The target is a DUF411 domain-containing protein from Gammaproteobacteria.

Target sequence: MKIVKSFLAAGLLAINAGVSAEEAAEITVYRSPTCSCCEKWLAHLQQDKFTVKDIVIGDIQAIKAKYGVTAELASCHTAIINGYVIEGHVPAGDIRTLLKSKPKVVGIAVPGMPAGTPGMEMGTKKEAYDVVSFDAQHRVQVFNSYQGSQ

Starting binder: EEELPDTPEGRRVVRRAERIRRRFRDVFERNGDVMYFKDPDGAFPHGEMFGFYFFRLSEDYYFAIRRVRGRYRYAIVRPRDVNRFAMEAERWRR

Computed backbone of the complex, before any changes:
Amino acid sequence: MKIVKSFLAAGLLAINAGVSAEEAAEITVYRSPTCSCCEKWLAHLQQDKFTVKDIVIGDIQAIKAKYGVTAELASCHTAIINGYVIEGHVPAGDIRTLLKSKPKVVGIAVPGMPAGTPGMEMGTKKEAYDVVSFDAQHRVQVFNSYQGSQ
Amino acid sequence: EEELPDTPEGRRVVRRAERIRRRFRDVFERNGDVMYFKDPDGAFPHGEMFGFYFFRLSEDYYFAIRRVRGRYRYAIVRPRDVNRFAMEAERWRR
């Protein structure tokens, strides 16, 4: 009686379908406990359907050093997604562009805390700012640009 | 530290910075952080870099404040100078 072997093949096919759930690009965000504008940026990402892992730590500078973020590029938080570094208040659309184009860079950054970036909205005033890419040799290029208000 | 003009607008910016400084100190001394802090006008801090908390004073100025070993250091800075200010202050700390 060899009928039992047929049942095992059917069970294996069902399991394979369950594993195909594409790992949603999880963005891991490192921030200090006192960075309230970071929470607004996290909400911006969540509204754009990113899965966010929020890690509150005391030594954000050690994380920036680990991932090659120089002081000139530094902002309130440092995030990692698919091996890319996302430094500061980068718009979600630019993160998606990065993930689609897959350039040979370390990451992208918005240095500092420009008014009008996601999470830094302050009434009607918007500063002009760039999203920049940076590579392992610390070369910086404009990735996208946003005009400020008059 | 930015030297503000002695005009009505410059004086208002300085007075707002002083109100924020006093309230920030009071909240920090009670709570050990500022996560729920609102300035006297109801605005949250913008963020934090190198231990400084940044508050928007106007279109042209931020108020930066840091607590180091029980002492407060603060300045009024332009938004475009935030990184340079924070980097110089971090170097001074060493």
């Amino acid at each position: 009686m060899k009928i039992v072997k047929s049942f095992l093949a059917a069970g294996l096919l069902a399991i394979n379908a369950g594993v195909s759930a594409e790992e949603a690009a999880e963005i891991t965000v490192y921030r200090s406990p006192t960075c309230s504008c970071c929470e607004k940026w996290l909400a911006h990402l969540q509204q754009d359907k990113f899965t966010v892992k929020d890690i509150v730590i005391g030594d954000i500078q050690a994380i920036k050093a680990k991932y090659g973020v120089t002081a000139e590029l530094a902002s309130c938080h440092t995030a990692i997604i698919n091996g890319y570094v996302i430094e500061g208040h980068v718009p979600a659309g630019d993160i998606r562009t990065l993930l689609k184009s897959k350039p040979k860079v370390v990451g992208i950054a918005v240095p500092g805390m420009p008014a009008g970036t996601p999470g830094m909205e302050m009434g009607t005033k918007k500063e002009a700012y760039d999203v920049v890419s940076f590579d392992a040799q610390h070369r910086v290029q404009v990735f996208n640009s946003y005009q400020g208000s008059q | 530290e930015e030297e503000l003009p002695d005009t009505p607008e410059g004086r208002r910016v300085v007075r707002r910075a002083e109100r924020i400084r006093r309230r920030f100190r009071d909240v920090f001394e009670r709570n050990g952080d500022v996560m729920y802090f609102k300035d006297p006008d109801g605005a949250f801090p913008h963020g934090e870099m190198f231990g400084f908390y940044f508050f928007r004073l106007s279109e042209d100025y931020y108020f930066a404040i840091r607590r180091v070993r029980g002492r407060y250091r603060y300045a009024i800075v332009r938004p475009r100078d935030v990184n340079r200010f924070a980097m110089e202050a971090e170097r001074w700390r060493r």

Every structure and outcome described here comes from computation, and no affinity has been measured.

## Mutant 1

The binder receives P45→S/P79→K. P45, in a loop, grazes target S36 and C37, while P79, at the start of the second helix, brushes target E127. The mutant is predicted to bind more weakly than the starting design, which remains the running best. The model cannot place it reliably. Both prolines may hold the backbone in a useful shape, but their effects cannot be separated here.

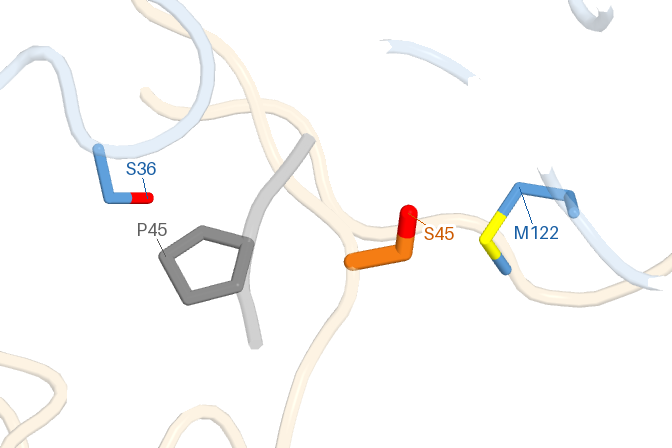
P45→S near target S36 and M122, overlaid on the earlier pose, with the old side chain gray, the new one orange and target residues blue. Throughout, dashed lines are the polar contacts of just the one model drawn; the text follows the consensus of the predictions, so the two can differ.

## Mutant 2

In P45→V/G47→R/P79→I, the same prolines change along with G47, a first-strand residue lying lightly against target C37, C76 and M113. The calculation strongly disfavors the combination and finds no dependable pose. Arginine may need more room than the glycine site offers, although the proline losses could also contribute.

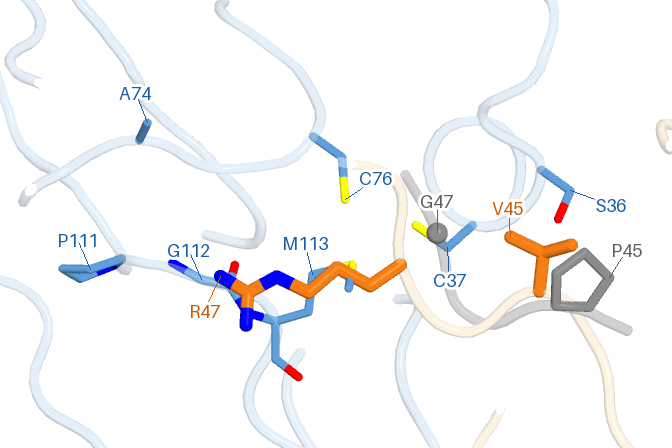
G47→R and P45→V overlaid on the earlier pose, near target S36, C37, C76 and M113.

## Mutant 3

H46→D/Y53→F/E59→N alters three contacting residues: H46 skims target C37, Y53 rests on target T34, and E59 lies against target K125. By the model, this mutant is much less likely to bind. Its position on the target is uncertain, so the contacts cannot show whether the new carboxylate, the missing hydroxyl or the shorter, neutral residue 59 matters most.

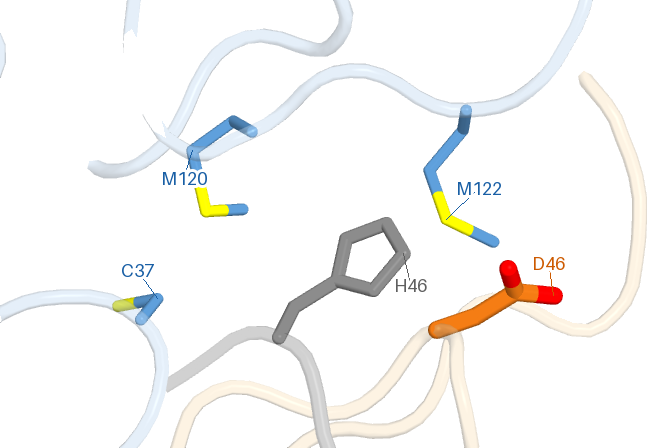
H46→D overlaid on the earlier pose, beside target C37, M120 and M122.

## Mutant 4

P79→G changes only the proline that brushes target E127. The substitution is predicted to weaken binding, and no reliable pose emerges. Proline restricts the backbone and suits the start of a helix, so its rigidity may matter more than its faint contact suggests. That would also fit the results with lysine and isoleucine here.

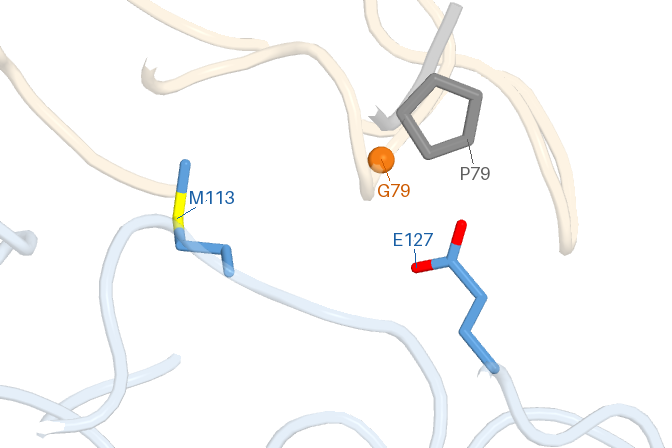
P79→G with target M113 and E127.

## Mutant 5

M35→R/Y36→R/Y62→L changes two loop residues and one in the third strand. M35 leans on target P33, Y36 has no lasting contact, and Y62 just reaches target M113 and M120. The mutant is predicted to bind more tightly and becomes the running best.

R35 keeps the contact with target P33, R36 remains uninvolved, and L62 settles against target M122. Binder E59 also gains contact with target M122 and G123, and binder R80 forms a backbone hydrogen bond with target E127. Leucine may fit this methionine-rich surface better than a bulky tyrosine, though its contribution is not isolated.

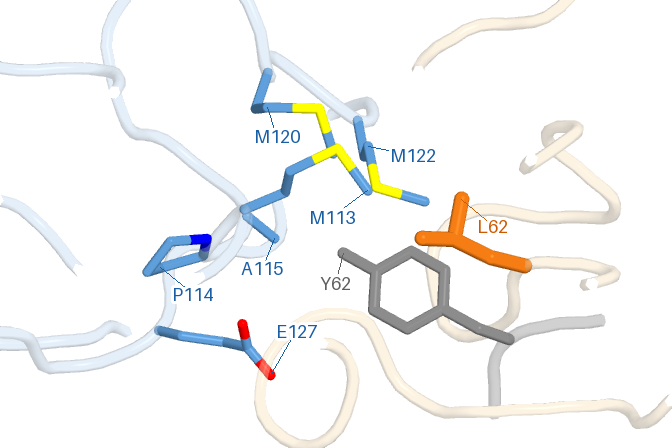
Y62→L among target M113, M120 and M122.

## Mutant 6

The substitutions are H46→M/M87→R. In the running best, H46 makes backbone-to-backbone hydrogen bonds with target S36 and C37, and M87, in the second helix, rests against target A71 and E72. The calculation favors the pair, and both are carried forward.

M46 preserves the backbone pairing and adds contact with target M120, plausibly extending the nonpolar interface. R87 touches the same residues as the methionine did. Its charge may suit the acidic target E72, but no salt bridge appears, and neither substitution can take sole credit.

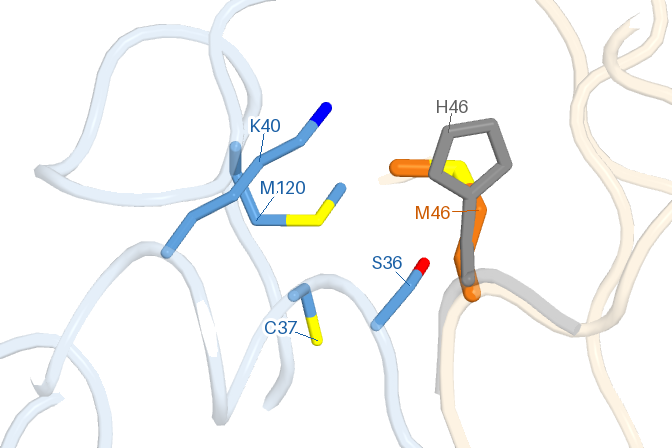
H46→M beside target S36, C37, K40 and M120.

## Mutant 7

L62→I/N83→G replaces the leucine against target M122 and a helix asparagine that hydrogen-bonds to the backbone of target A71 and A74 and touches P111. Binding is predicted to weaken.

I62 still meets target M122, but G83 only grazes target A71 and G112. Binder M49 loses target A74, and binder F50 and R87 lose target A71. Binder A86 picks up that alanine, and R87 gains a salt bridge to target E72. These gains apparently fail to compensate, with the missing asparagine hydrogen bonds the likeliest cost.

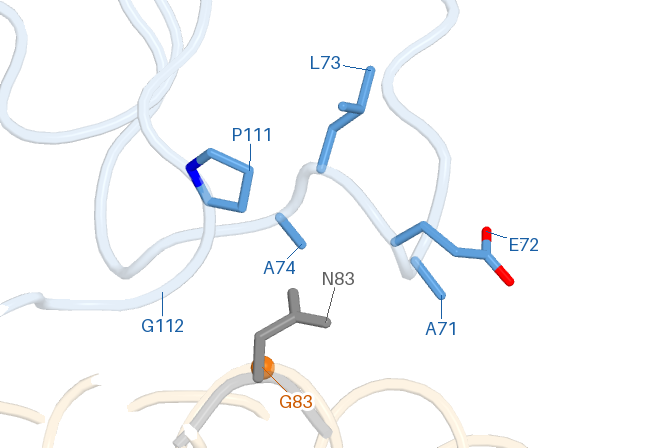
N83→G opposite target A71, E72, A74, P111 and G112.

## Mutant 8

In F54→W/R78→Y, the second-strand F54 sits against target M113, while the loop residue R78 lightly touches target E127. The mutant is predicted to bind far more weakly and has no trustworthy pose. Tryptophan may be too large for the space beside the methionine, though removing a positive charge near the glutamate could also matter.

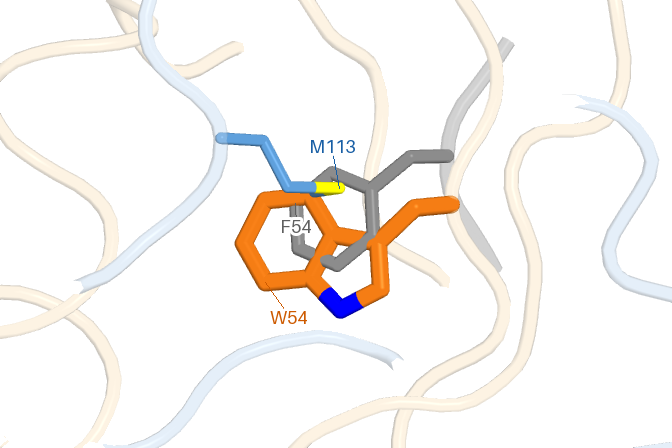
F54→W next to target M113.

## Mutant 9

G47→F/P79→K/R87→Y spans three parts of the interface. G47 lies close to target T34, C35, C37 and M113, P79 now rests on target P114 and A115, and R87 meets target A71 and E72. The model rates this mutant much less likely to bind and cannot settle its placement. Crowding at position 47 and loss of the proline are both plausible causes, and the tyrosine's role is unknown.

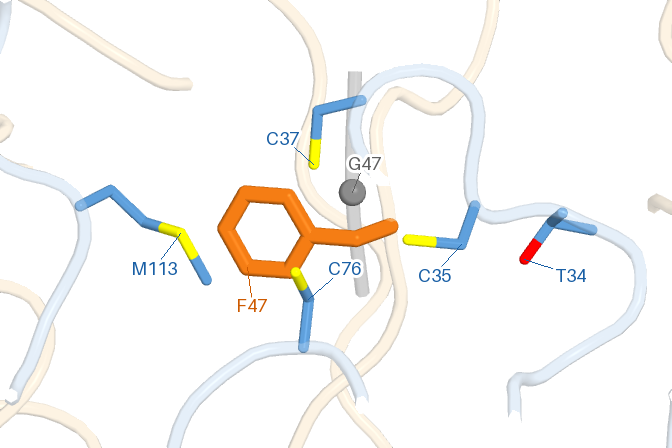
G47→F with target T34, C35, C37, C76 and M113.

## Mutant 10

V82→A shortens a second-helix side chain that touches target M113. This single substitution is predicted to strengthen binding, giving a new running best.

A82 retains the contact, and binder L62 now reaches target M113 too. Binder F44 gains target T34 and binder E59 hydrogen-bonds to target T124, although binder M49 loses target A74. Alanine favors helices more than valine does, and its smaller size may let neighboring residues close around the methionine.

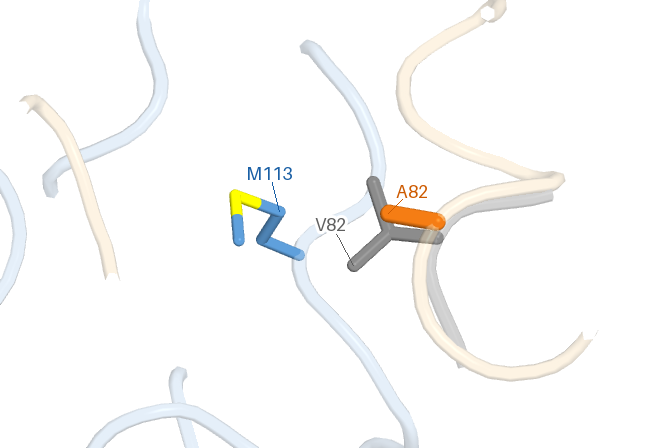
V82→A against target M113.

## Mutant 11

V34→T/M46→V changes a loop valine that skims target T34 and the methionine that pairs with the backbone of target S36 and C37 while touching M120 and M122. Predicted binding is essentially unchanged, and the running best stands.

The new threonine has no persistent contact. V46 keeps the backbone pairing but loses both methionines, and binder E48 loses its hydrogen bond to target T34. The pairing may therefore matter more than the reach of side chain 46.

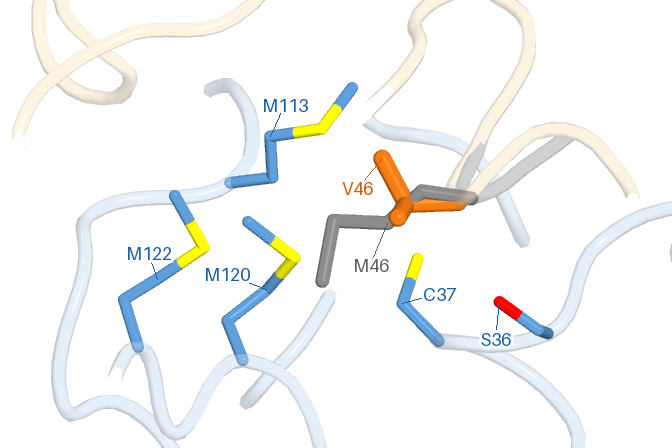
M46→V near target S36, C37, M120 and M122.

## Mutant 12

In F50→H/S58→Q/P79→A, the loop residue F50 covers target A71 and A74, S58 grazes target M122, and P79 contacts target P114, A115 and E127. The calculation disfavors this mutant.

H50 stays against target A71 and hydrogen-bonds to its backbone, but loses A74. Q58 makes no steady contact, and A79 keeps only target A115. Binder M46 and E59 lose target M122, and binder M49 loses target C76. Binder D60 gains contact with target K125 but approaches the like-charged E127, as binder R56 does target K40. Poorer packing and charge repulsion may both contribute.

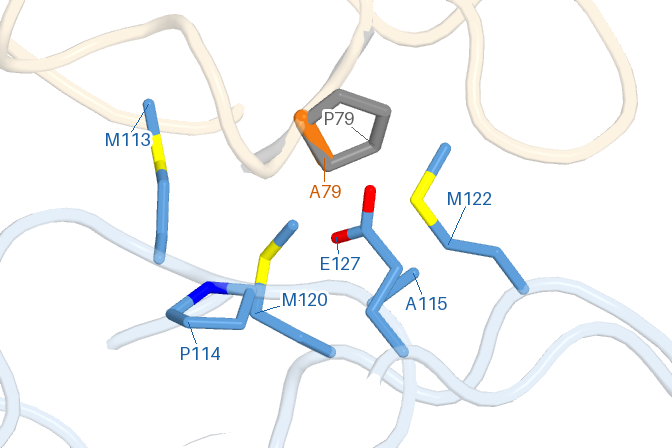
P79→A near target P114, A115 and E127.

## Mutant 13

F37→K/S58→N/F85→Y involves little of the interface: F37 and F85 have no sustained target contact, and S58 only brushes target M122. The calculation shows no clear preference, so the substitutions are not kept. The replacements are similarly peripheral, which probably explains the tolerance, even though binder F44 loses target T34.

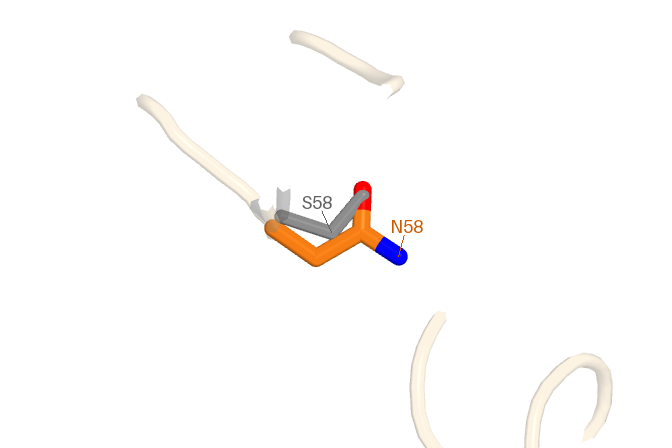
S58→N, with no target residue close enough to draw.

## Mutant 14

F37→K is tested alone, at a loop position that does not engage the target. The mutant is about as likely to bind as the running best, by the model, and is set aside. K37 also makes no lasting contact. Binder F44 loses target T34 and binder P45 loses its backbone pairing with target S36, suggesting some slack in this loop.

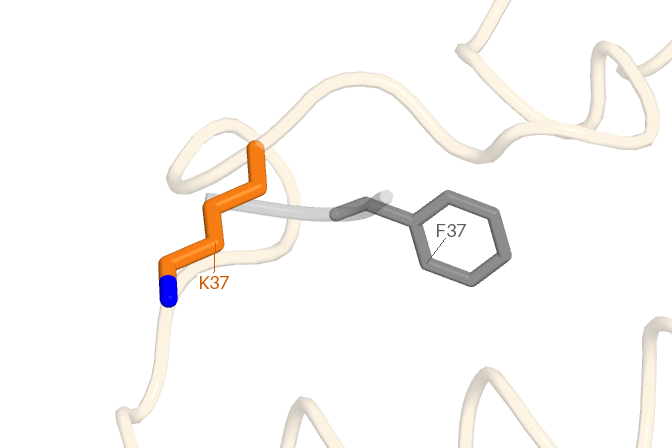
F37→K, with the old binder overlaid on the new pose and no target residue near enough to show.

## Mutant 15

D33→R/E90→D reverses a loop charge and shortens an acidic side chain in the second helix. Neither original residue holds a contact with the target. Predicted binding stays about level, and the running best is retained. Both replacements remain off the interface, where their chemistry probably has little influence.

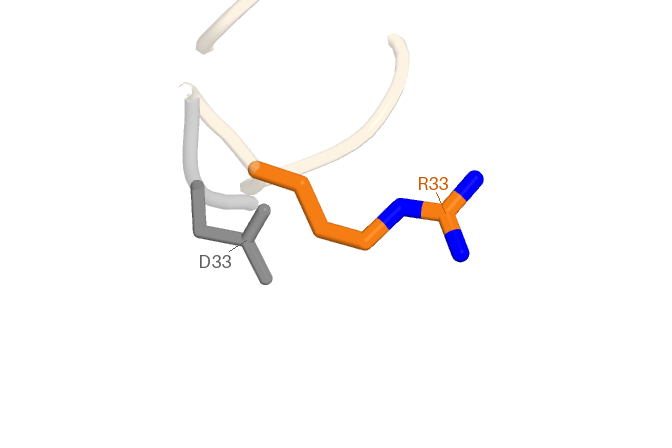
D33→R, too far from the target for any of its residues to be drawn.

## Mutant 16

With G47→M/R87→K, the substitutions fall on the glycine bordering target T34, C35, C37, C76 and M113, and on the arginine against target A71 and E72. The pair is predicted to weaken binding greatly.

M47 presses against target C37, C76 and M113. K87 keeps the arginine's contacts and forms a salt bridge with target E72, while binder N83 gains contacts with target E72 and G112. However, binder P45 loses target T34 and its backbone pairing with S36, and binder M46 loses target M122. A side chain at 47 may wedge the neighboring backbone away. This fits the arginine and phenylalanine results, although none of the three was tested alone.

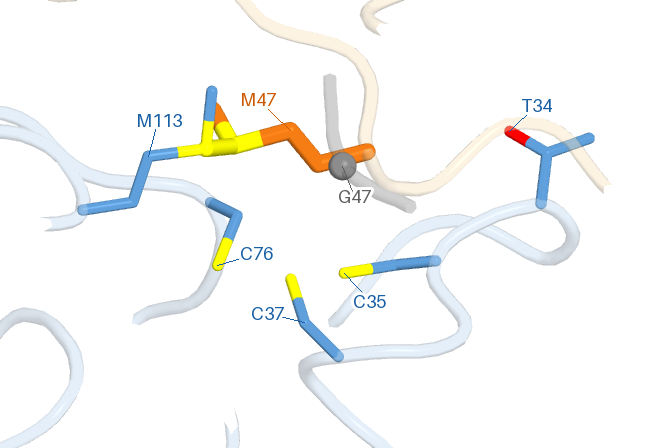
G47→M among target T34, C35, C37, C76 and M113.

## Mutant 17

Y74→E puts a charge in the fourth strand, where the tyrosine has no regular contact with the target. The calculation neither favors nor disfavors it, and it is not adopted. The glutamate stays clear of the target too, which probably accounts for the indifference.

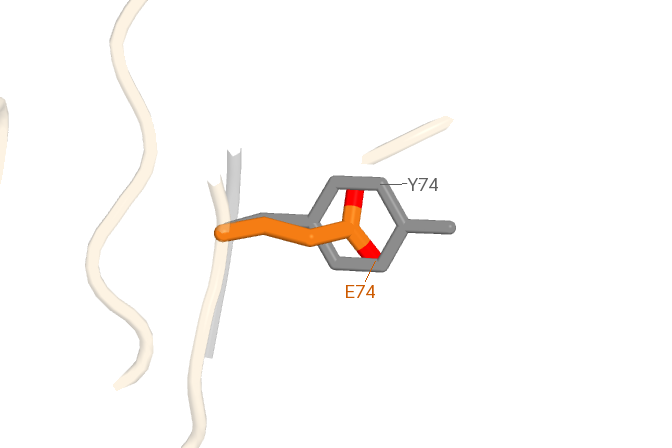
Y74→E, with no target residue within drawing range.

## Mutant 18

M46→N/E59→Y/Y61→W changes three residues around target M122. M46 also touches target M120 and pairs with the backbone of S36 and C37. E59 also touches target G123 and hydrogen-bonds to T124, whereas Y61 makes only glancing contact. The mutant is predicted to bind much more weakly.

N46 keeps the backbone pairing but loses the methionines. Y59 retains its packing without the hydrogen bond, W61 remains marginal, and binder L62 loses target M122. Valine at 46 gave up the same methionine contacts with no clear penalty, so the cause more likely lies in asparagine's polarity or the larger rings at 59 and 61.

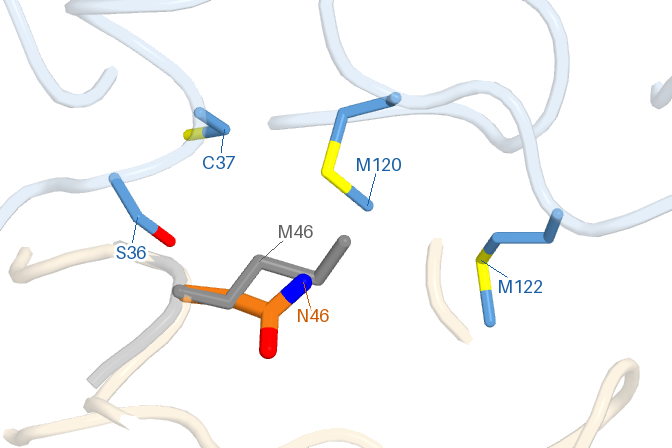
M46→N beside target S36, C37, M120 and M122.

## What the predictions favor

The best design overall is mutant 10, which carries M35→R/Y36→R/H46→M/Y62→L/V82→A/M87→R. It is predicted to bind much more tightly than the starting design, and its interface is modelled with confidence.

Final binder: EEELPDTPEGRRVVRRAERIRRRFRDVFERNGDVRRFKDPDGAFPMGEMFGFYFFRLSEDYLFAIRRVRGRYRYAIVRPRDANRFAREAERWRR

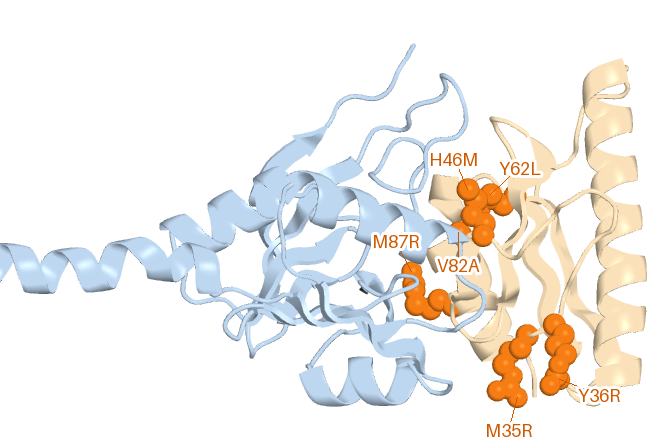
The final complex, with the target pale blue, the binder pale orange and side chains that differ from the start as orange spheres.

The predictions favor a binder that lays its backbone closely along target S36 and C37. Binder P45 and M46 provide this pairing, with either methionine or valine acceptable at 46 and glycine preferred at 47. Nearby, binder E48 hydrogen-bonds to target S32 and T34, binder F44 and Y53 rest on target T34, and binder M49 meets target S75, C76 and G112.

Target M113, M120 and M122 appear to want nonpolar partners of well-matched size, supplied by binder M46, F54, L62 and A82. Around them, the favored design keeps a rigid P79 against target P114 and A115, E59 hydrogen-bonded to target T124, and D60 in a salt bridge with target K125. At target A71 to A74, it offers the aromatic F50, the backbone-binding amide of N83 and the long side chain of R87.

The calculations argue against adding a large side chain at binder position 47 or replacing P79, and more tentatively against removing the amide at 83 or adding bulk at 54, 59 and 61. Only the preferences for P79 and A82 have support from single substitutions. The changes tried at binder positions 33, 37, 74, 85 and 90, away from the target, make little predicted difference.